Side-chain requirements for an antibody Fv against a DUF2442 domain-containing protein

The site on this DUF2442 domain-containing protein from Bacteroidales poses a problem of mixed chemistry. Acidic and basic side chains lie among aromatic and aliphatic ones, and much of the surface is loop with exposed backbone. A binder must cover the nonpolar patches while finding partners for the polar groups it buries. The structures here are predictions, and every effect on binding is a computational judgment of a modelled interface, not a measurement.

Target sequence: MAKEGYWNIIPKIKKIVFPVRGKIGIVLVDGREIIMPISAFPSIKKVPVKERKNWYLTAGGFTWDSCPEVIHIEQVLGNFLKYRHES

Starting Fv: VH: EVQLQQSGAELVRPGASVKLSCTASGFTITDFAMHWVKQRPEQGLEWIGRISVRFGILRYAPKFQDKATITADTSSNTAYLQLSSLTSEDTAVYYCTRRASPNNPALAYWGQGTTLTVSS VL: DIQMTQTTSSLSASLGDRVTISCRASQDIFDFLNWYQQKPDGTVKLLIYYASNLHSGVPSRFSGSGSGTDYSLTISNLEQEDIATYFCQQMSSIALTFGGGTKVEIK

Folding the sequences together gives this model.
């Protein structure tokens, strides 16, 4: 029987949403939705509200023309290796 | 209809500077980053850089950092590429280009190209 | 910078042939690869984005495939208007780079 949760699923970004003021949501192909404070991402704060819908994917992440950085999936999910379960 | 109209061919001497233009129609340059690409026959296509006009965010390929200056004028809906200290290596066709759609970064819209000849 | 290599600089094929153009990246680019067509008059068009997606208005005889470092563009039934030079381009990094191009001619 497979372990419950997402143990063997490679996270892929499906879309970016702004569900409430001050928050950004990362919707994954596997159905997870990660909602985070925009304050954790100063580069995203530089994206104007009207441009927020104009995100696009690049290697392992997403960005905008007005965003000085690419936001990578590992910045969203954190470094698994630091808190993974003992194998 | 999205169109990028570039300025005409230039013939210049080594050591001079030149400013090439790209006027957009069918969209405003504040909504899409404007890219510049160089093409020499033996070198193929080289990305020079881009400008995000609304916020003045500039990116250059390292090779062009000291050669190229990208600017824009929102009132004329025009992007510019200035090349300084021209040499024969700058002889090329220069294109401006824009991404396909708000969510597709592939470069789908291209100007007709401007031929620059640097003659000694 | 990510180096993009198209080892075949030119090829000749007959009308109706299946033509395959190869492109190799110096590192994994995770399918962030585009294909462009440049006609002899200098006109540049996007053909394929994200390795395999056909851009709007591009004939279905064009297709893209590959992954990792190795990618291909295929023309299933070569037509006269397909005389052009084809470039791959990575968008895996902010510094965009192109392959050297592959010129396709009708023999």

Numbering runs sequentially along each chain, not by an antibody scheme. Each variant is made from the working design, the best so far, which is initially the starting Fv.

With heavy-chain R54I and R59L, both in CDR-H2, predicted binding is about level with the working design. Ile54 removes a positive charge from beside target Lys50, which gains a salt bridge to heavy-chain Asp31. Leu59, however, cannot make the hydrogen bond that arginine donates to the backbone of target Pro68. Gain and loss may cancel, and neither mutation is kept.

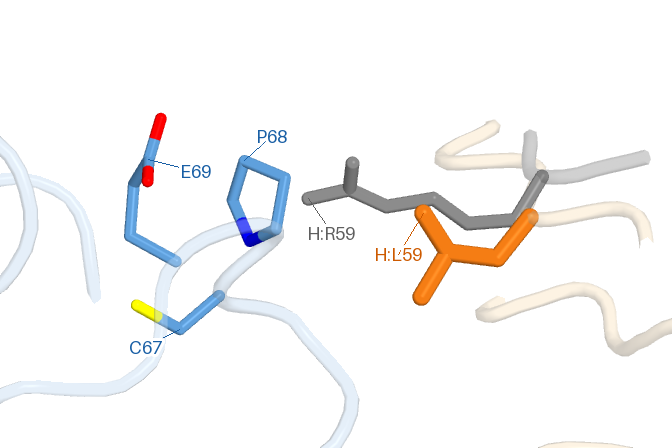
Heavy-chain R59L beside target Cys67, Pro68 and Glu69, with the old side chain gray, the new one orange and target residues blue. Each close-up shows one of several predicted models, with close polar atoms joined by dashes; the discussion ignores those that don't recur across predictions.

The heavy-chain R54K and R99Q variant is predicted to bind more weakly. Lys54 retains a positive charge, while Gln99 in CDR-H3 replaces an arginine that lies against target Tyr56 and forms a salt bridge with target Asp65. The variant cannot be placed reliably on the target, plausibly because neutral glutamine cannot supply that bridge.

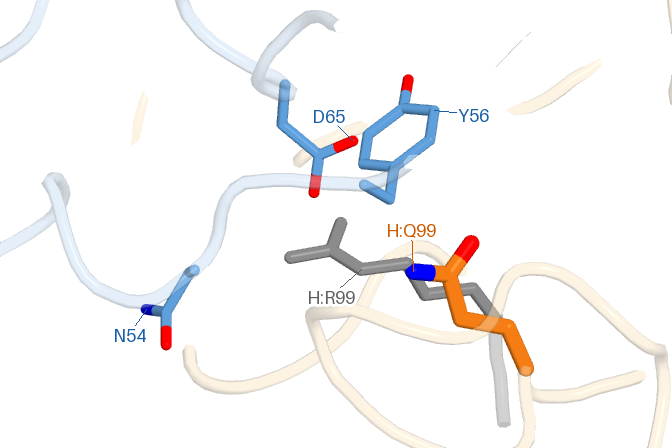
Heavy-chain R99Q with target Asn54, Tyr56 and Asp65.

Heavy-chain R99S with light-chain S92R shifts predicted binding unfavorably. Serine lacks the reach and charge of heavy-chain Arg99 toward target Asp65. In CDR-L3, a bulky arginine replaces a serine that only grazes target Thr58 and Ala59. The modelled complex is uncertain, and either mutation could be responsible.

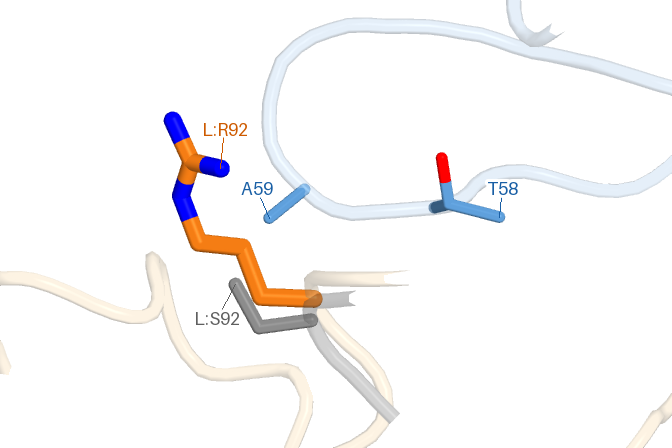
Light-chain S92R with target Thr58 and Ala59.

When light-chain F32R and Y50R are applied, contact with the target is expected to weaken. Phe32 in CDR-L1 covers target Leu57, Thr58 and Ala59, while Tyr50 in CDR-L2 rests on target Leu57 and hydrogen bonds to its backbone. No dependable binding mode emerges. Two flexible cations are probably poor substitutes for rings on this uncharged patch.

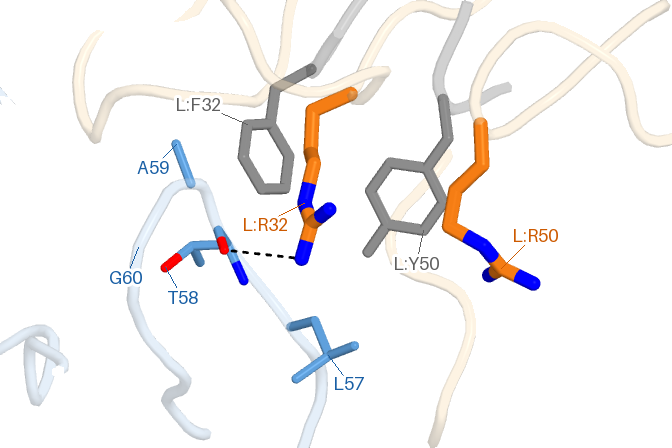
Light-chain F32R and Y50R with target Leu57, Thr58, Ala59 and Gly60.

Computed engagement of the target wanes with heavy-chain A33L and R99N. Both positions face target Asp65, Ala33 in CDR-H1 through a backbone hydrogen bond and Arg99 through its charge. Leucine may crowd the aspartate and asparagine cannot neutralize it, although the variant's placement is too uncertain to confirm either idea.

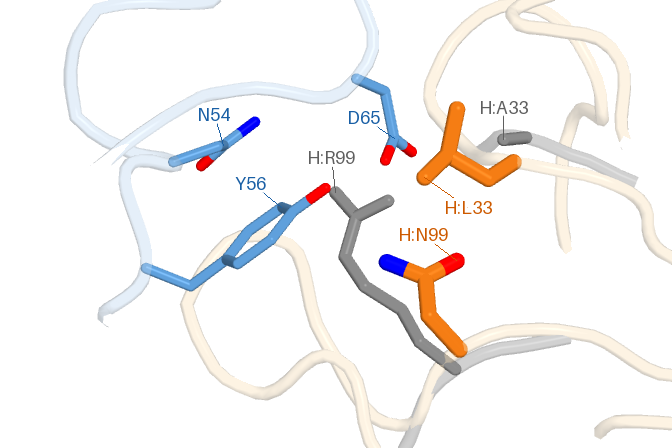
Heavy-chain A33L and R99N laid onto the earlier design's pose, with target Asn54, Tyr56 and Asp65.

The variant with heavy-chain R54K and light-chain Y50F seems, in the model, to bind less strongly. Phenylalanine keeps the ring but lacks the hydroxyl that bonds to the backbone of target Leu57, and lysine keeps the charge of the arginine near target Lys50. Conservative as both are, the complex is poorly defined, leaving the cause open.

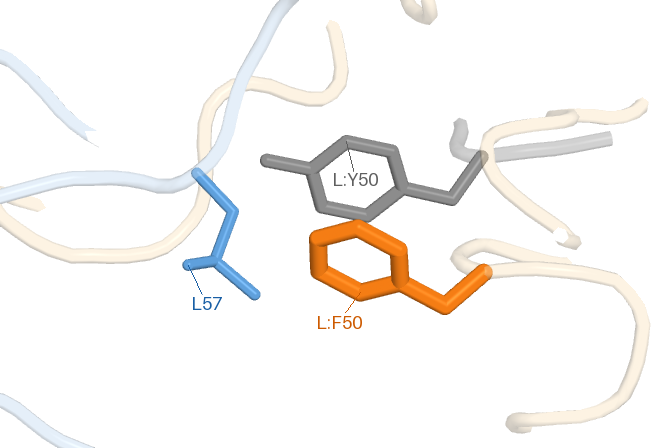
Light-chain Y50F with target Leu57.

For heavy-chain R99F with light-chain Y50D, predicted binding strength is lower. Phenylalanine could in principle lie against target Tyr56 but offers target Asp65 no countercharge. Aspartate trades the ring on nonpolar target Leu57 for a short carboxylate. Both look mismatched, though no trustworthy structure shows the new contacts.

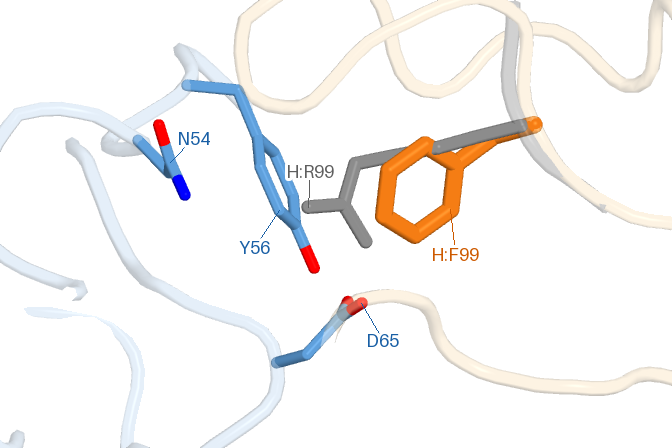
Heavy-chain R99F laid onto the earlier design's pose, with target Asn54, Tyr56 and Asp65.

The heavy-chain F55T and P105K variant is computed to bind more weakly. In the working design, Phe55 of CDR-H2 sits against target Pro48 and Ser66, and Pro105 of CDR-H3 against target Tyr56. Threonine offers less surface, and lysine gives up proline's restraint on the loop. Either might explain why the variant finds no settled position.

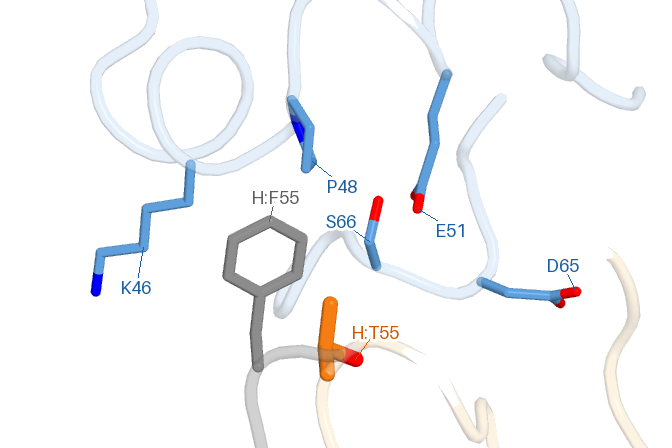
Heavy-chain F55T with target Pro48, Glu51, Asp65 and Ser66.

Heavy-chain N103F and P105V together move modelled binding in an unfavorable direction. The Asn103 amide in CDR-H3 hydrogen bonds to the backbone of target Lys53 and Trp55, which a phenyl ring cannot do. Valine stays nonpolar but may reshape the loop at target Tyr56. The resulting geometry is unreliable, so both explanations are inferences.

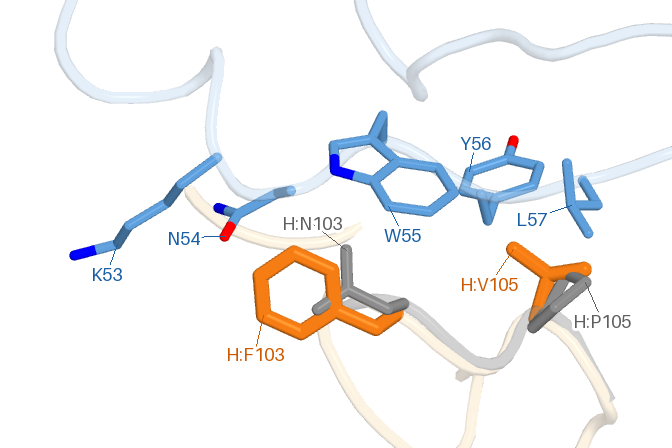
Heavy-chain N103F and P105V laid onto the earlier design's pose, with target Lys53 through Leu57.

With heavy-chain R99K and light-chain S92A, contact with the target is predicted to strengthen. Lys99 preserves the salt bridge to target Asp65, though not the packing against target Tyr56. Ala92 forms a main-chain hydrogen bond with the backbone of target Ala59, where serine only brushes past. Light-chain Tyr50 loses its bond to target Leu57, so that bond appears dispensable. The credit cannot be divided, and both mutations enter the working design.

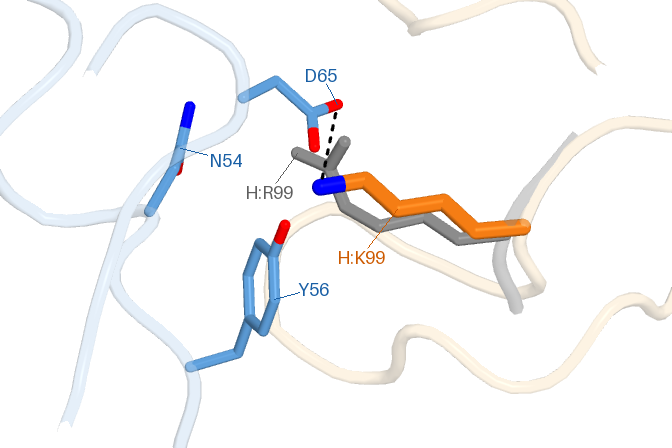
Heavy-chain R99K with target Asn54, Tyr56 and Asp65.

Predicted engagement falls sharply with heavy-chain S52E and K99L. Ser52 in CDR-H2 touches target Asp65 and hydrogen bonds to its backbone, while Lys99 pairs with its charge. The variant has no well-defined placement. Adding an acid beside the aspartate while removing a cation probably makes it costly to bury.

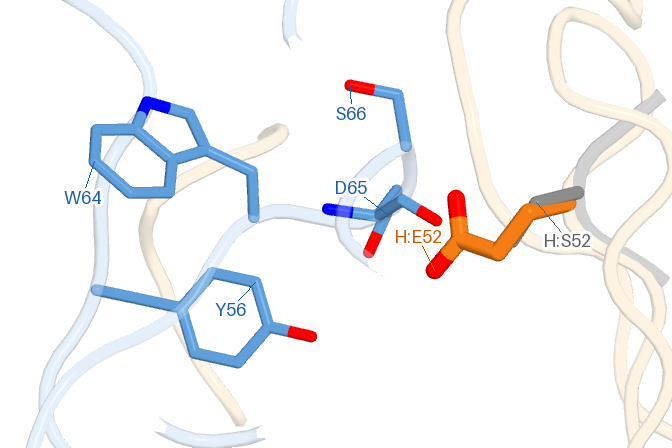
Heavy-chain S52E laid onto the earlier design's pose, with target Tyr56, Trp64, Asp65 and Ser66.

The variant with heavy-chain I57L and light-chain I94L is predicted to bind far more strongly. Heavy-chain Leu57 in CDR-H2 adds target Cys67 to its contacts with target Ser66 and Pro68. Light-chain Leu94 in CDR-L3 extends from target Val70 to target Thr58 and Thr63, while heavy-chain Asn103 loses its packing against target Asn54. Leucine branches farther from the backbone than isoleucine, which may let it fit one or both surfaces better. Both mutations are carried forward.

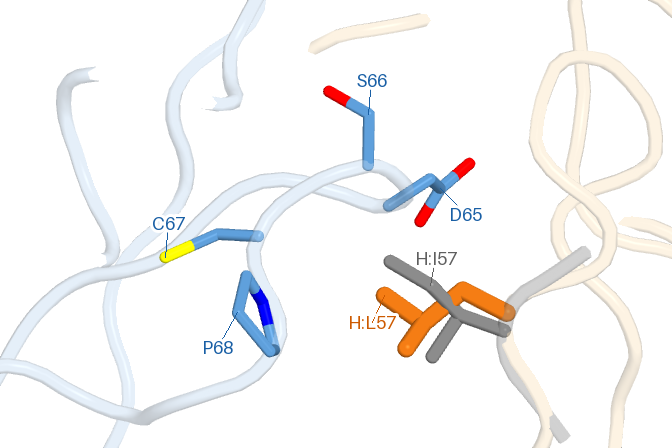
Heavy-chain I57L with target Asp65, Ser66, Cys67 and Pro68.

Heavy-chain T30I with R54K gives much lower predicted binding strength. Thr30 in CDR-H1 skims target Glu51, and isoleucine makes no lasting contact. Arg54 by now forms a salt bridge with that glutamate, which lysine retains, while heavy-chain Ala33 loses its packing against target Asp65. These small differences do not explain so large a drop.

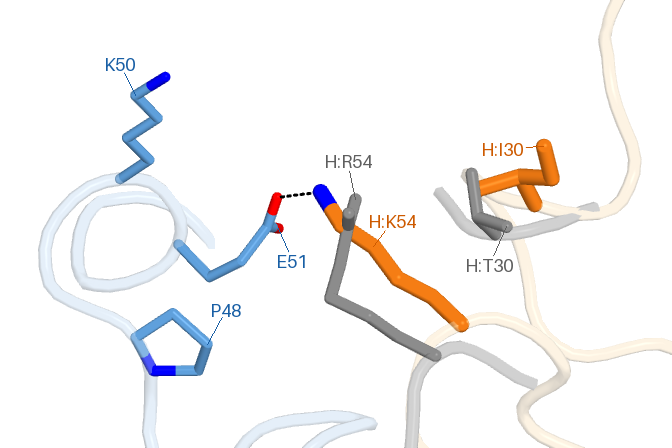
Heavy-chain R54K and T30I with target Pro48, Lys50 and Glu51.

The variant carrying heavy-chain A33G and light-chain F32Y is expected to bind far more weakly. Tyr32 covers target Leu57 through Ala59 as phenylalanine does, but Gly33 loses the hydrogen bond and nearly all contact with target Asp65. Heavy-chain Arg50 releases target Tyr56, heavy-chain Arg54 releases target Glu51, and light-chain Leu94 leaves target Thr63. New packing by heavy-chain Phe55 and Asn103 apparently does not compensate. Glycine may loosen the interface, but its effect is not isolated.

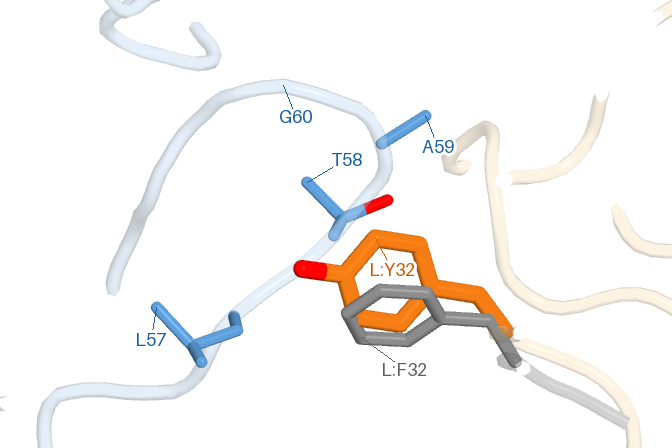
Light-chain F32Y with target Leu57, Thr58, Ala59 and Gly60.

Heavy-chain N103E with light-chain F32Y shifts computed binding very unfavorably, and the complex can no longer be modelled with assurance. Unlike asparagine, a charged glutamate cannot donate hydrogen bonds to the target backbone around Lys53 and Trp55. F32Y is shared with the preceding variant, so its added hydroxyl near target Leu57 through Ala59 is also suspect.

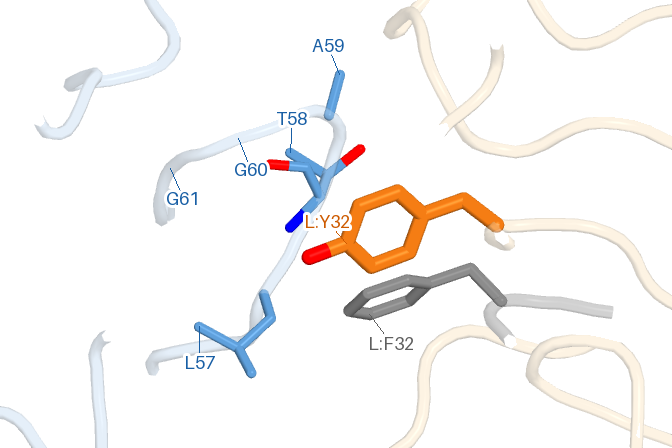
Light-chain F32Y with target Leu57 through Gly61.

When heavy-chain S52T and light-chain F30E are applied, modelled contact with the target strengthens. Thr52 keeps serine's packing and hydrogen bond at target Asp65. Glu30 in CDR-L1 lies against target Ala59, which phenylalanine scarcely reaches. Heavy-chain Asn103 regains target Asn54, and light-chain Leu94 exchanges target Thr58 for target Tyr56. Heavy-chain Ala33 loses its hydrogen bond, and heavy-chain Leu57 leaves target Cys67. These mixed changes give no single reason for the gain, and both mutations join the working design.

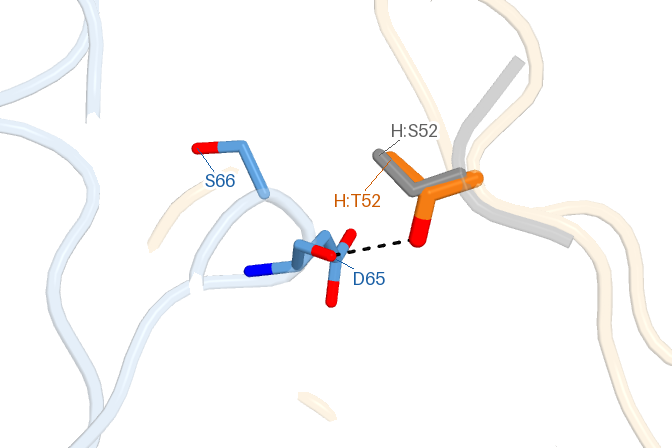
Heavy-chain S52T with target Asp65 and Ser66.

Predicted engagement drops steeply with heavy-chain K99R and light-chain L94F. Arg99 maintains the salt bridge and packs against target Asp65, to which heavy-chain Ala33 again hydrogen bonds. Phe94 keeps target Val70 but abandons target Tyr56 and Thr63 for target Glu69, and heavy-chain Leu57 leaves target Ser66. The ring may be too large for the space leucine fills, although reversing the earlier lysine mutation could also contribute.

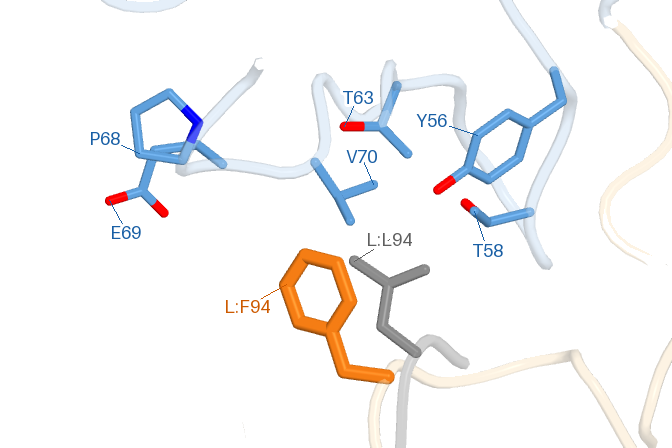
Light-chain L94F with target Tyr56, Thr58, Thr63, Glu69 and Val70.

The heavy-chain R50H and R54S variant seems, by computation, to bind less strongly. Arg50 in CDR-H2 hydrogen bonds to target Tyr56 and pairs with target Asp65, whereas the shorter, mostly neutral histidine holds neither. Ser54 relieves the repulsion from target Lys50 but forfeits the bridge to target Glu51, and light-chain Leu94 slips off target Thr63. The lost ion pairs probably outweigh the relief.

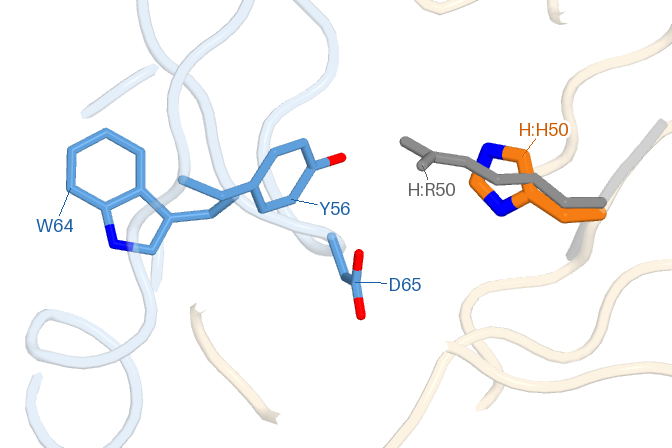
Heavy-chain R50H with target Tyr56, Trp64 and Asp65.

The best design overall carries heavy-chain S52T, I57L and R99K with light-chain F30E, S92A and I94L. Its interface is modelled confidently, and it is predicted to bind far more strongly than the starting Fv.

Final Fv: VH: EVQLQQSGAELVRPGASVKLSCTASGFTITDFAMHWVKQRPEQGLEWIGRITVRFGLLRYAPKFQDKATITADTSSNTAYLQLSSLTSEDTAVYYCTRKASPNNPALAYWGQGTTLTVSS VL: DIQMTQTTSSLSASLGDRVTISCRASQDIEDFLNWYQQKPDGTVKLLIYYASNLHSGVPSRFSGSGSGTDYSLTISNLEQEDIATYFCQQMASLALTFGGGTKVEIK

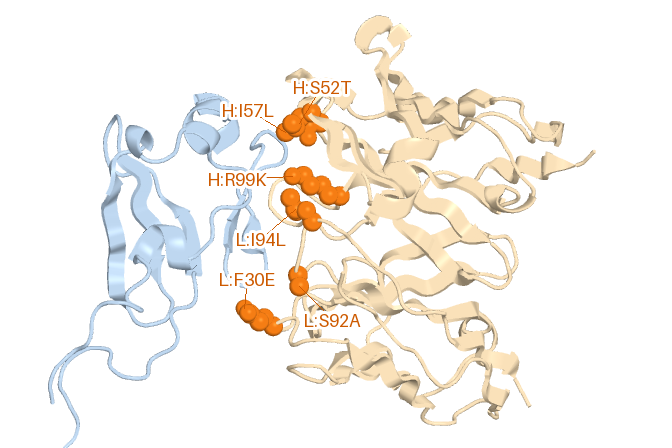
The final complex, with the target pale blue, the binder pale orange and side chains that differ from the start as orange spheres.

The predictions favor an interface organized around target Asp65, with cations at heavy-chain positions 50 and 99 (arginine and lysine in the best design), a small hydroxyl side chain at 52 and alanine at 33. Every variant that removes either cation fares worse. They also favor a neutral amide at heavy-chain 103 for the target backbone, and arginine at heavy-chain 54 beside target Glu51, where lysine appears only in variants predicted to be weaker.

Around these polar contacts, the predictions favor close nonpolar fit: leucine at heavy-chain 57 against target Ser66 and Pro68, leucine at light-chain 94 against target Tyr56, Thr63 and Val70, and retention of heavy-chain Phe55 and Pro105 and light-chain Phe32. Light-chain Glu30 and Ala92 suit the edge at target Ala59. The calculations argue against acid or added bulk beside target Asp65, charges over target Leu57, and a ring at light-chain 94. Because all mutations are tested in pairs, each preference for a single position remains an inference.